User: The target is a glutaredoxin family protein from Desulfocapsaceae: MKITLYKSALCPRCHFARKSLNELLADRDDIELEVVDILTSPARTLRDGVKLIPAIKAGDKKLSGVYLNKNDIAIFLEDAARG

The starting antibody Fv, numbered sequentially along each chain, is: VH: EVKLHQSGAELVNPGASVKISCKAPGYTFNQSGMEWVKQRPGHGLEWIGEIFPSNDDTNYNEKFKDKATFTADTSSNTAYMQLSSLTSDDSAVYYCAKLGLGYWGQGTTVTVSS VL: DIELTQSPSSMYASLGERVTITCKASQDIDILVNWFQQKPGKSPKTLIYHADKLMDGVPSRFSGSGSGQDYSLIISSLEFEDMGIYYCLQQYALPWTFGGGTKLELK

Backbone model:
Amino acid sequence: MKITLYKSALCPRCHFARKSLNELLADRDDIELEVVDILTSPARTLRDGVKLIPAIKAGDKKLSGVYLNKNDIAIFLEDAARG
Amino acid sequence: EVKLHQSGAELVNPGASVKISCKAPGYTFNQSGMEWVKQRPGHGLEWIGEIFPSNDDTNYNEKFKDKATFTADTSSNTAYMQLSSLTSDDSAVYYCAKLGLGYWGQGTTVTVSS
Amino acid sequence: DIELTQSPSSMYASLGERVTITCKASQDIDILVNWFQQKPGKSPKTLIYHADKLMDGVPSRFSGSGSGQDYSLIISSLEFEDMGIYYCLQQYALPWTFGGGTKLELK
Repeated sequence: MKITLYKSALCPRCHFARKSLNELLADRDDIELEVVDILTSPARTLRDGVKLIPAIKAGDKKLSGVYLNKNDIAIFLEDAARG
Repeated sequence: EVKLHQSGAELVNPGASVKISCKAPGYTFNQSGMEWVKQRPGHGLEWIGEIFPSNDDTNYNEKFKDKATFTADTSSNTAYMQLSSLTSDDSAVYYCAKLGLGYWGQGTTVTVSS
Repeated sequence: DIELTQSPSSMYASLGERVTITCKASQDIDILVNWFQQKPGKSPKTLIYHADKLMDGVPSRFSGSGSGQDYSLIISSLEFEDMGIYYCLQQYALPWTFGGGTKLELK
């Protein structure tokens, strides 16, 4: 399963989201993480429908918000794995 | 190059209100929060708070919660800060910034007449 | 609130000198510290983000380091255009807070 994190370099909340993802994916070799910077990849970001960072995309499912805590991300990953 | 454009300097009477505007590039306006920062001699830089234009979520520094009100207009890519009940302590330069992108406005000087 | 203590509050330095400015946080802030330069009459300019990452277009004589509570901004060889006030900012916990600033003047 492929997961994409959308971020900017200086975004502090993106830092916490990436840290949570790294912890949750530490034992998951079935999940590939890709990181997209919204300033260096604006066309990709717009095409993927990302409106607020941090954002996580898995297939057609997206999770975004001002605060993405580890539990919210874990629930999203489980939902995406089932779908 | 300045990415954020602020409204011009204000000279105002005590007790009045002022509304400072900050215009951003359309692509980035909704993607991240807009921060507001106060600077006076002797007080350095103080974070007033932030607004997220995509959902109007706000966080205020407790020190400023009764002084500042944030709004955003996504149709014009413009954020606003209103300062109310102005006193001489409110005389300062006010910046908008998208700290998560490294953008700063040019600053807006507010002078409250004595 | 998280306090950031900058040292020194002001300093004089000579061209070519190595300059170190420190920022100590009242708690661990997990590298979520940024450094800004402000010249008289100008907006702050972001130099370093997340402790040690250099913004595009910032001269390589600037660097940052640190972890936990202790962070530094380093200018390896001072140039005339480096005069101004330097601030650190933490973005680990609300409210965001700035250090008190360090005024850097030519000796």

Advisor: All structures and outcomes here are a model's predictions, plausible but untested by experiment.

User: Are heavy phenylalanine 52 to tyrosine, asparagine 59 to glycine and glycine 100 to lysine together expected to enhance or reduce affinity?

Advisor: They are expected to reduce it greatly. In the parent, Phe52 rests against target Arg13 and Val66, Asn59 hydrogen-bonds to target Tyr67, and Gly100's backbone bonds to target Ser8. The variant cannot be placed reliably. Lysine near Arg13 may be repelled, but no change is isolated.

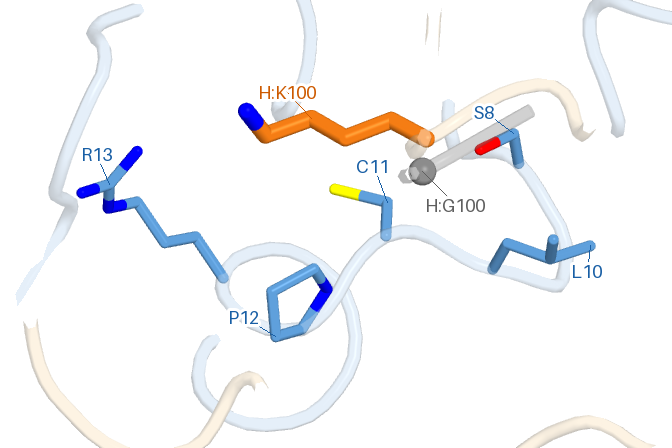
Heavy glycine 100 to lysine near target Ser8, Cys11 and Arg13, with the old side chain gray, the new orange and target residues blue. Throughout, dashed lines are the polar contacts of just the one model drawn; only those that persist from model to model count as bonds in the text.

User: Would heavy glycine 102 to arginine be worth keeping?

Advisor: No, predicted binding declines sharply. This CDR-H3 glycine only grazes target Leu10, and with arginine no dependable complex emerges. A long, charged side chain may not fit there.

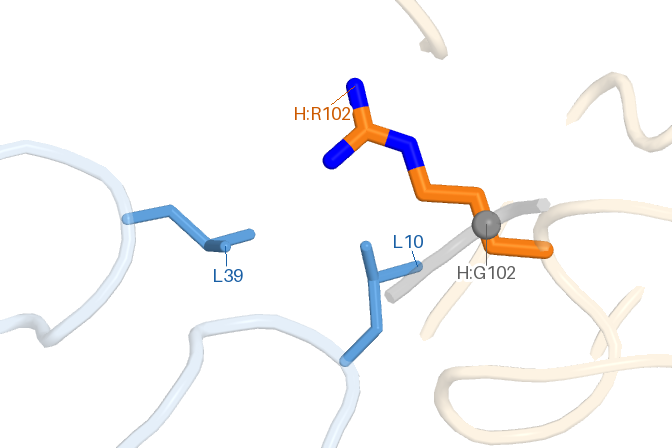
Heavy glycine 102 to arginine near target Leu10 and Leu39.

User: I'm considering ordering heavy glycine 100 to aspartate with light alanine 93 to glycine. Does that bind better or worse than the parent?

Advisor: Better, by prediction, and it becomes the parent. Asp100 keeps the backbone bond to target Ser8, meets Cys11 and forms a salt bridge with Arg13, which loses its contacts with heavy Glu50 and light Trp96. Light position 93 makes no lasting contact either way, so aspartate is the likelier contributor, though this round cannot separate them.

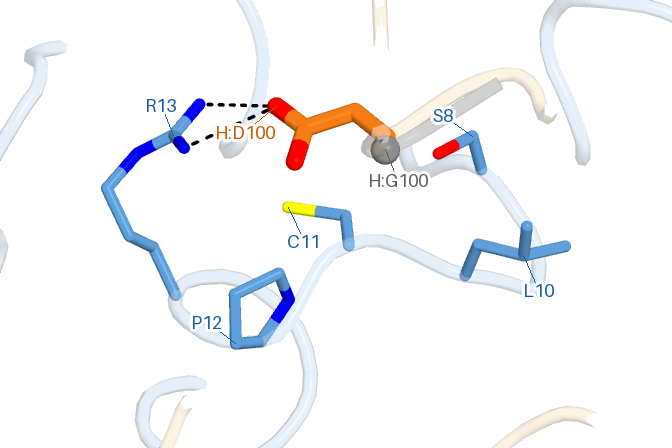
Heavy glycine 100 to aspartate near target Ser8, Cys11 and Arg13.

User: Do heavy asparagine 30 to aspartate, heavy aspartate 100 to glutamate and light aspartate 30 to glutamate cost us anything?

Advisor: Yes, much predicted binding is lost. Heavy position 30 stays marginal, and Glu100 still pairs with target Arg13 while also touching Pro12. Light Glu30 keeps the salt bridge to target Lys19 but loses the hydrogen bond to His15, and heavy Tyr27 leaves target Thr45. With the salt bridges intact, side-chain length may be the problem.

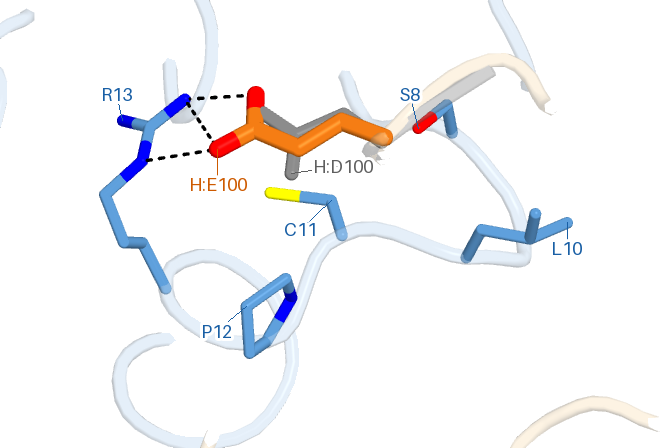
Heavy aspartate 100 to glutamate near target Cys11, Pro12 and Arg13.

User: In the model, do heavy phenylalanine 52 to leucine and light aspartate 30 to glutamate tighten or loosen the complex?

Advisor: They loosen the modelled complex. Leu52 retains target Val66 but not Arg13, which switches its salt bridge from heavy Asp100 to Glu50. Light Glu30 again misses target His15. Either change could be responsible.

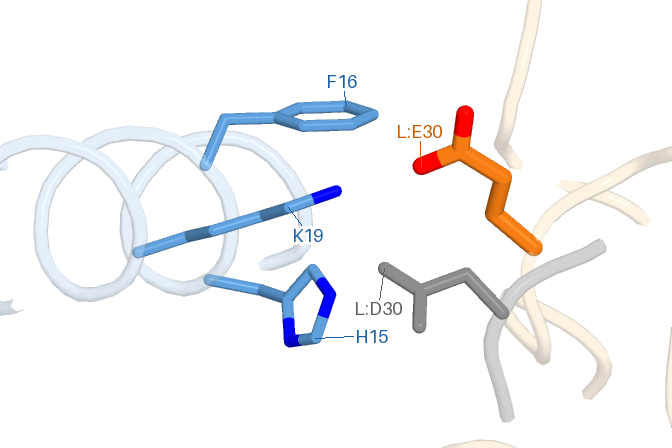
Light aspartate 30 to glutamate near target His15, Phe16 and Lys19.

User: What is expected for affinity from heavy tyrosine 27 to serine, phenylalanine 52 to tyrosine and aspartate 100 to tryptophan?

Advisor: A large reduction is expected. Tyr27 bonds to the backbone of target Ile38 and lies against Pro42, Thr45 and Leu46; serine gives all that up. Tyr52 hydrogen-bonds to target Arg13, while Trp100 trades its salt bridge and Ser8 bond for packing. Heavy Gln31 also loses target Val50 and Lys51. The blame may be shared.

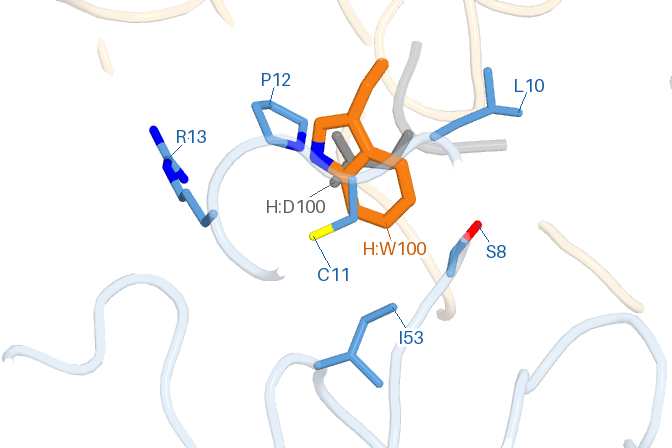
Heavy aspartate 100 to tryptophan near target Cys11, Pro12, Arg13 and Ile53.

User: If heavy serine 32 to threonine were adopted, would it be worth keeping?

Advisor: Yes, predicted binding improves, and it joins the parent. This CDR-H1 serine only brushes target Leu52, whereas threonine packs against Ile53. Its extra methyl group probably fills a small hydrophobic gap.

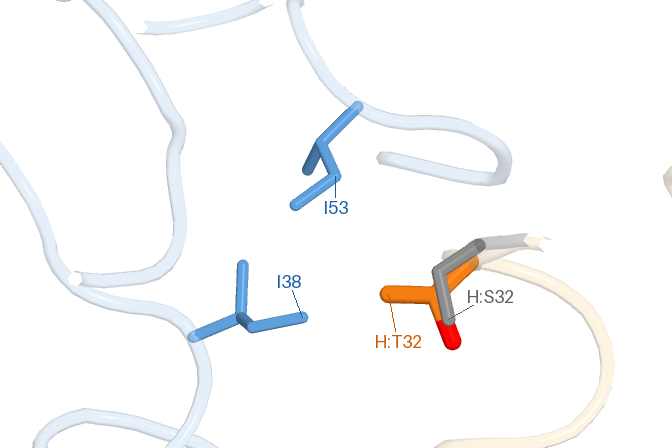
Heavy serine 32 to threonine near target Ile38 and Ile53.

User: Would a variant with heavy serine 54 to glutamine and glycine 102 to isoleucine bind better or worse?

Advisor: Far worse, the model predicts. Gln54 and Ile102 turn glancing contacts into packing on target Lys51 and Leu10, respectively. However, heavy Asp100 loses its bond to target Ser8, heavy Leu99 displaces Leu101 on target Leu39, and light Tyr49 leaves target Ala9. Bulk at 102 may distort CDR-H3, consistent with the arginine result, though Gln54 could contribute.

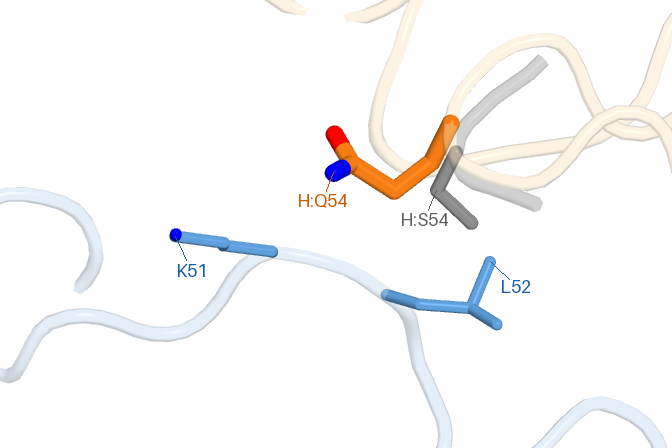
Heavy serine 54 to glutamine near target Lys51 and Leu52.

User: Does heavy leucine 101 to isoleucine cost anything?

Advisor: No, predicted binding holds, and the parent keeps leucine. Both side chains rest on target Leu39, which seems to accept either branching pattern.

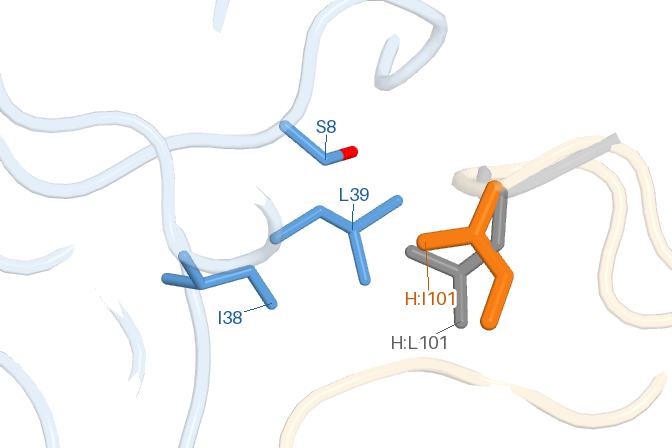
Heavy leucine 101 to isoleucine near target Ser8, Ile38 and Leu39.

User: Does heavy aspartate 57 to leucine tighten or loosen the complex?

Advisor: Neither; modelled binding is about the same, so aspartate stays. Leucine makes fuller contact with target Val66, and heavy Glu50 gains a hydrogen bond to target Tyr67. The contacts don't explain why this brings no benefit.

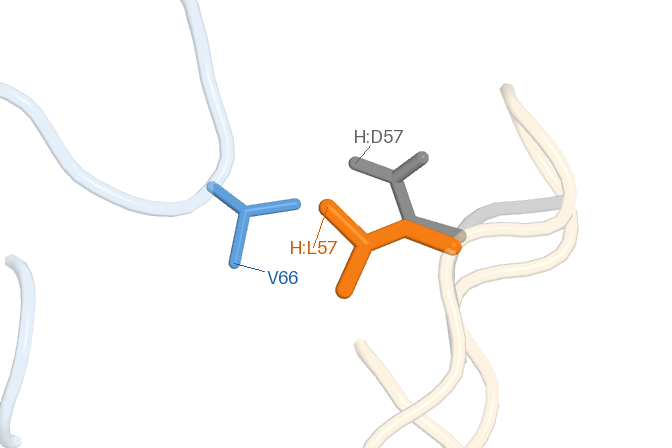
Heavy aspartate 57 to leucine near target Val66.

User: Is heavy phenylalanine 52 to leucine, alone, expected to enhance or reduce affinity?

Advisor: It is expected to reduce it. Leucine again keeps target Val66 and loses Arg13, which exchanges heavy Asp100 for heavy Glu50 and light Trp96. Heavy Tyr27 also slips off target Thr45. The flat aromatic ring probably holds the arginine where Asp100 can reach it.

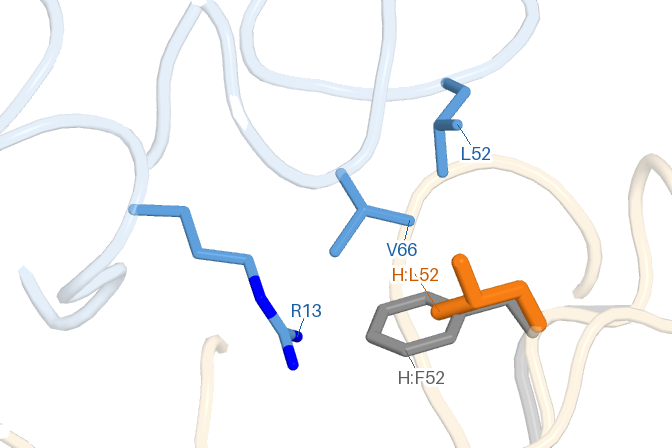
Heavy phenylalanine 52 to leucine near target Arg13, Leu52 and Val66.

User: Would heavy tyrosine 27 to tryptophan, aspartate 57 to glycine and aspartate 100 to glycine be worth adopting?

Advisor: No, predicted binding declines. Trp27 keeps target Ile38 and Pro42 but loses Thr45, Leu46 and the hydrogen bond. Gly57 loses a faint touch on target Val66. Gly100 retains the Ser8 bond but gives up Cys11 and Arg13. The losses at 27 and 100 are both plausible causes.

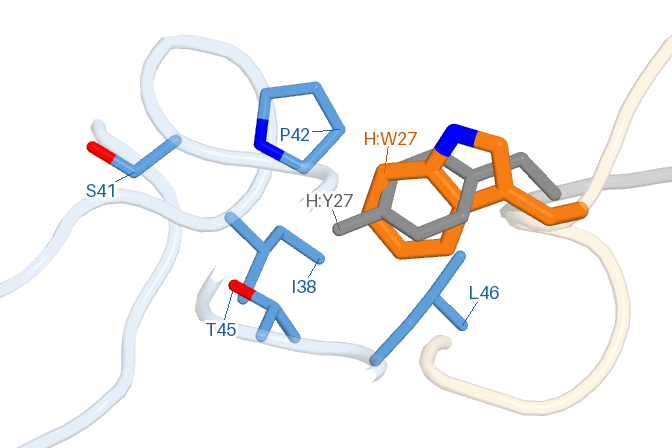
Heavy tyrosine 27 to tryptophan near target Ile38, Pro42, Thr45 and Leu46.

User: Suppose I order heavy aspartate 100 to methionine. Is it better or worse than the parent?

Advisor: Much worse in predicted binding. Methionine keeps target Ser8 and Cys11 but cannot form a salt bridge. Target Arg13 turns to heavy Glu50 and light Trp96 and leaves heavy Phe52, an arrangement that appears to be a poor substitute.

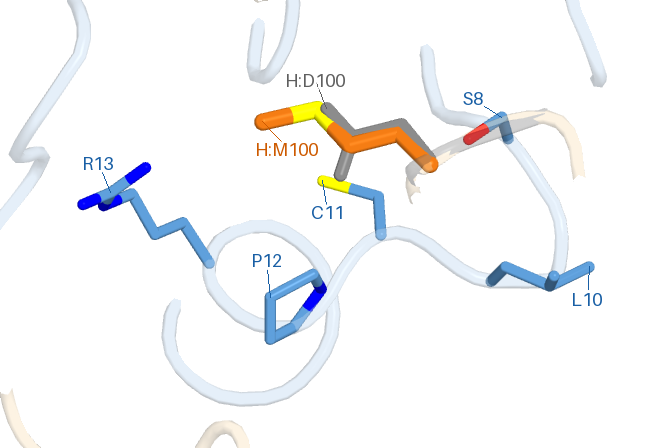
Heavy aspartate 100 to methionine near target Ser8, Cys11 and Arg13.

User: Does heavy aspartate 100 to tryptophan, by itself, cost any binding?

Advisor: Yes, predicted binding falls, though less than with methionine. Tryptophan keeps the Ser8 bond and spreads across target Cys11, Pro12, Arg13, Ile53 and Val66. The salt bridge disappears, as does heavy Phe52's contact with Arg13. Broad packing seems to repay only part of that loss.

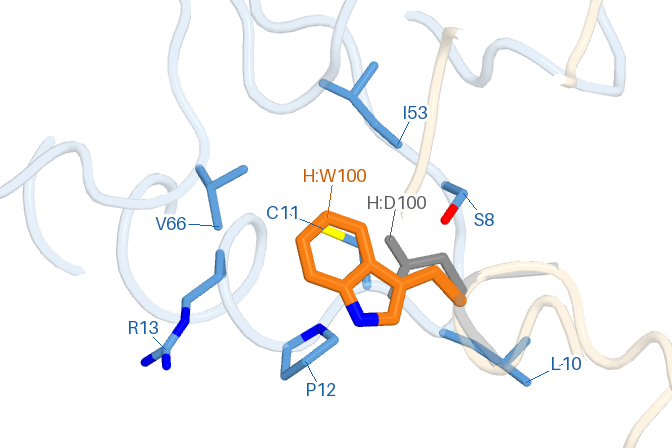
Heavy aspartate 100 to tryptophan near target Pro12, Arg13, Ile53 and Val66.

User: Do heavy glutamine 31 to tyrosine and light leucine 94 to methionine tighten or loosen the complex?

Advisor: Neither, in the model, so the parent stands. Tyr31 keeps target Lys51 and the backbone bond to Ile53, swapping a hydrogen bond to Val50 for packing on Ile38, Thr45 and Val50. Light Met94 sits more fully on target Tyr67. Heavy Tyr27 loses Thr45, so gains and losses may cancel.

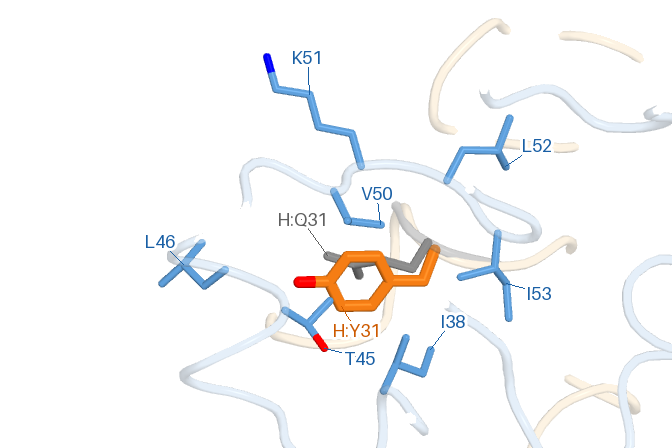
Heavy glutamine 31 to tyrosine near target Ile38, Thr45, Val50 and Lys51.

User: Are heavy glutamine 31 to leucine, glycine 33 to proline and aspartate 57 to lysine expected to enhance or reduce affinity?

Advisor: They are expected to enhance it, and all enter the parent. Leu31 gives up the Val50 hydrogen bond but packs on target Ile38, Val50 and Lys51, keeping the backbone bond to Ile53. Pro33 reaches target Arg13 where glycine made no steady contact, and may stiffen CDR-H1. Lys57 lies more fully against target Val66. Their individual shares are unknown.

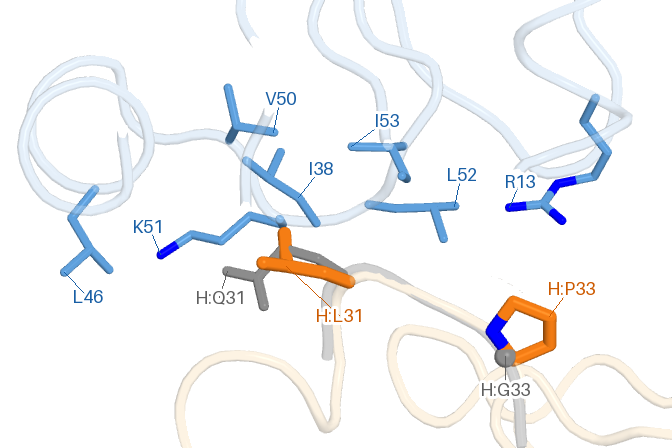
Heavy glutamine 31 to leucine and glycine 33 to proline near target Arg13, Ile38, Val50 and Lys51.

User: Would heavy leucine 99 to glycine be worth keeping?

Advisor: No, predicted binding declines. Either residue only skims target Leu10, yet heavy Asp100 loses its Ser8 bond while shifting onto Leu10 and Pro12, and heavy Leu101 leaves target Leu39. Leu99 probably supports the shape of CDR-H3.

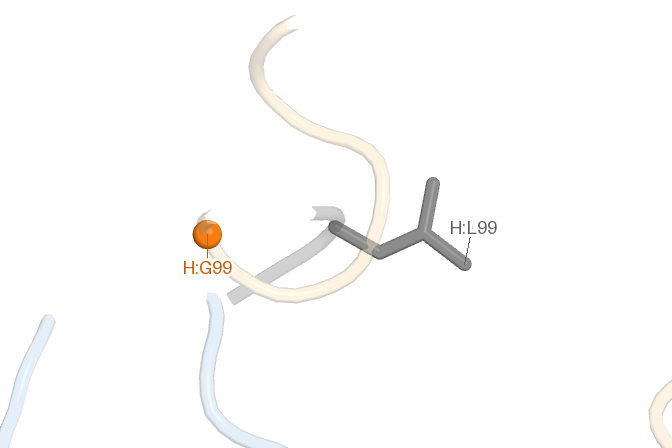
Heavy leucine 99 to glycine, with no target residue close enough to draw.

User: Which design comes out best?

Advisor: The one carrying heavy Leu31, Thr32, Pro33, Lys57 and Asp100 with light Gly93. It is predicted to bind far better than the start, with a confidently modelled interface: VH: EVKLHQSGAELVNPGASVKISCKAPGYTFNLTPMEWVKQRPGHGLEWIGEIFPSNDKTNYNEKFKDKATFTADTSSNTAYMQLSSLTSDDSAVYYCAKLDLGYWGQGTTVTVSS VL: DIELTQSPSSMYASLGERVTITCKASQDIDILVNWFQQKPGKSPKTLIYHADKLMDGVPSRFSGSGSGQDYSLIISSLEFEDMGIYYCLQQYGLPWTFGGGTKLELK

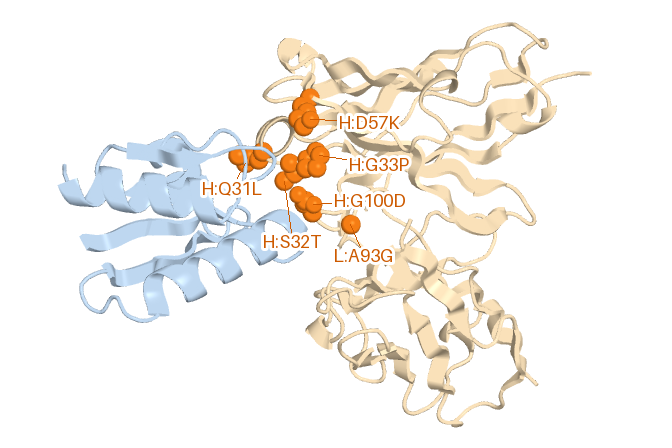
The whole final complex, with the target pale blue, the binder pale orange and side chains that differ from the start as orange spheres.

User: What does this target want from a binder?

Advisor: The predictions favor a short acid, heavy Asp100, paired with target Arg13, and an aromatic heavy Phe52 alongside. In CDR-H1 they favor Tyr27 against target Ile38 and the Pro42 to Leu46 helix, and compact packing from Thr32 and, less certainly, Leu31 and Pro33. Heavy 101 suits leucine or isoleucine against target Leu39, while heavy 57 seems tolerant.

The best model also has heavy Asn59 bonding to target Tyr67, and light Asp30 engaging target His15 and Lys19. Light Ile31, Leu32, Tyr49, His50, Met55, Gln91 and Tyr92 cover the target's Ala9 to Phe16 stretch, though none is varied here.

The predictions disfavor uncharged replacements for heavy Asp100, leucine at heavy 52, glycine at heavy 99 and bulk at heavy 102. From combined changes only, they also caution against replacing heavy Tyr27 or lengthening heavy Asp100 or light Asp30. They favor added packing that leaves the Arg13 salt bridge and the shape of CDR-H3 intact.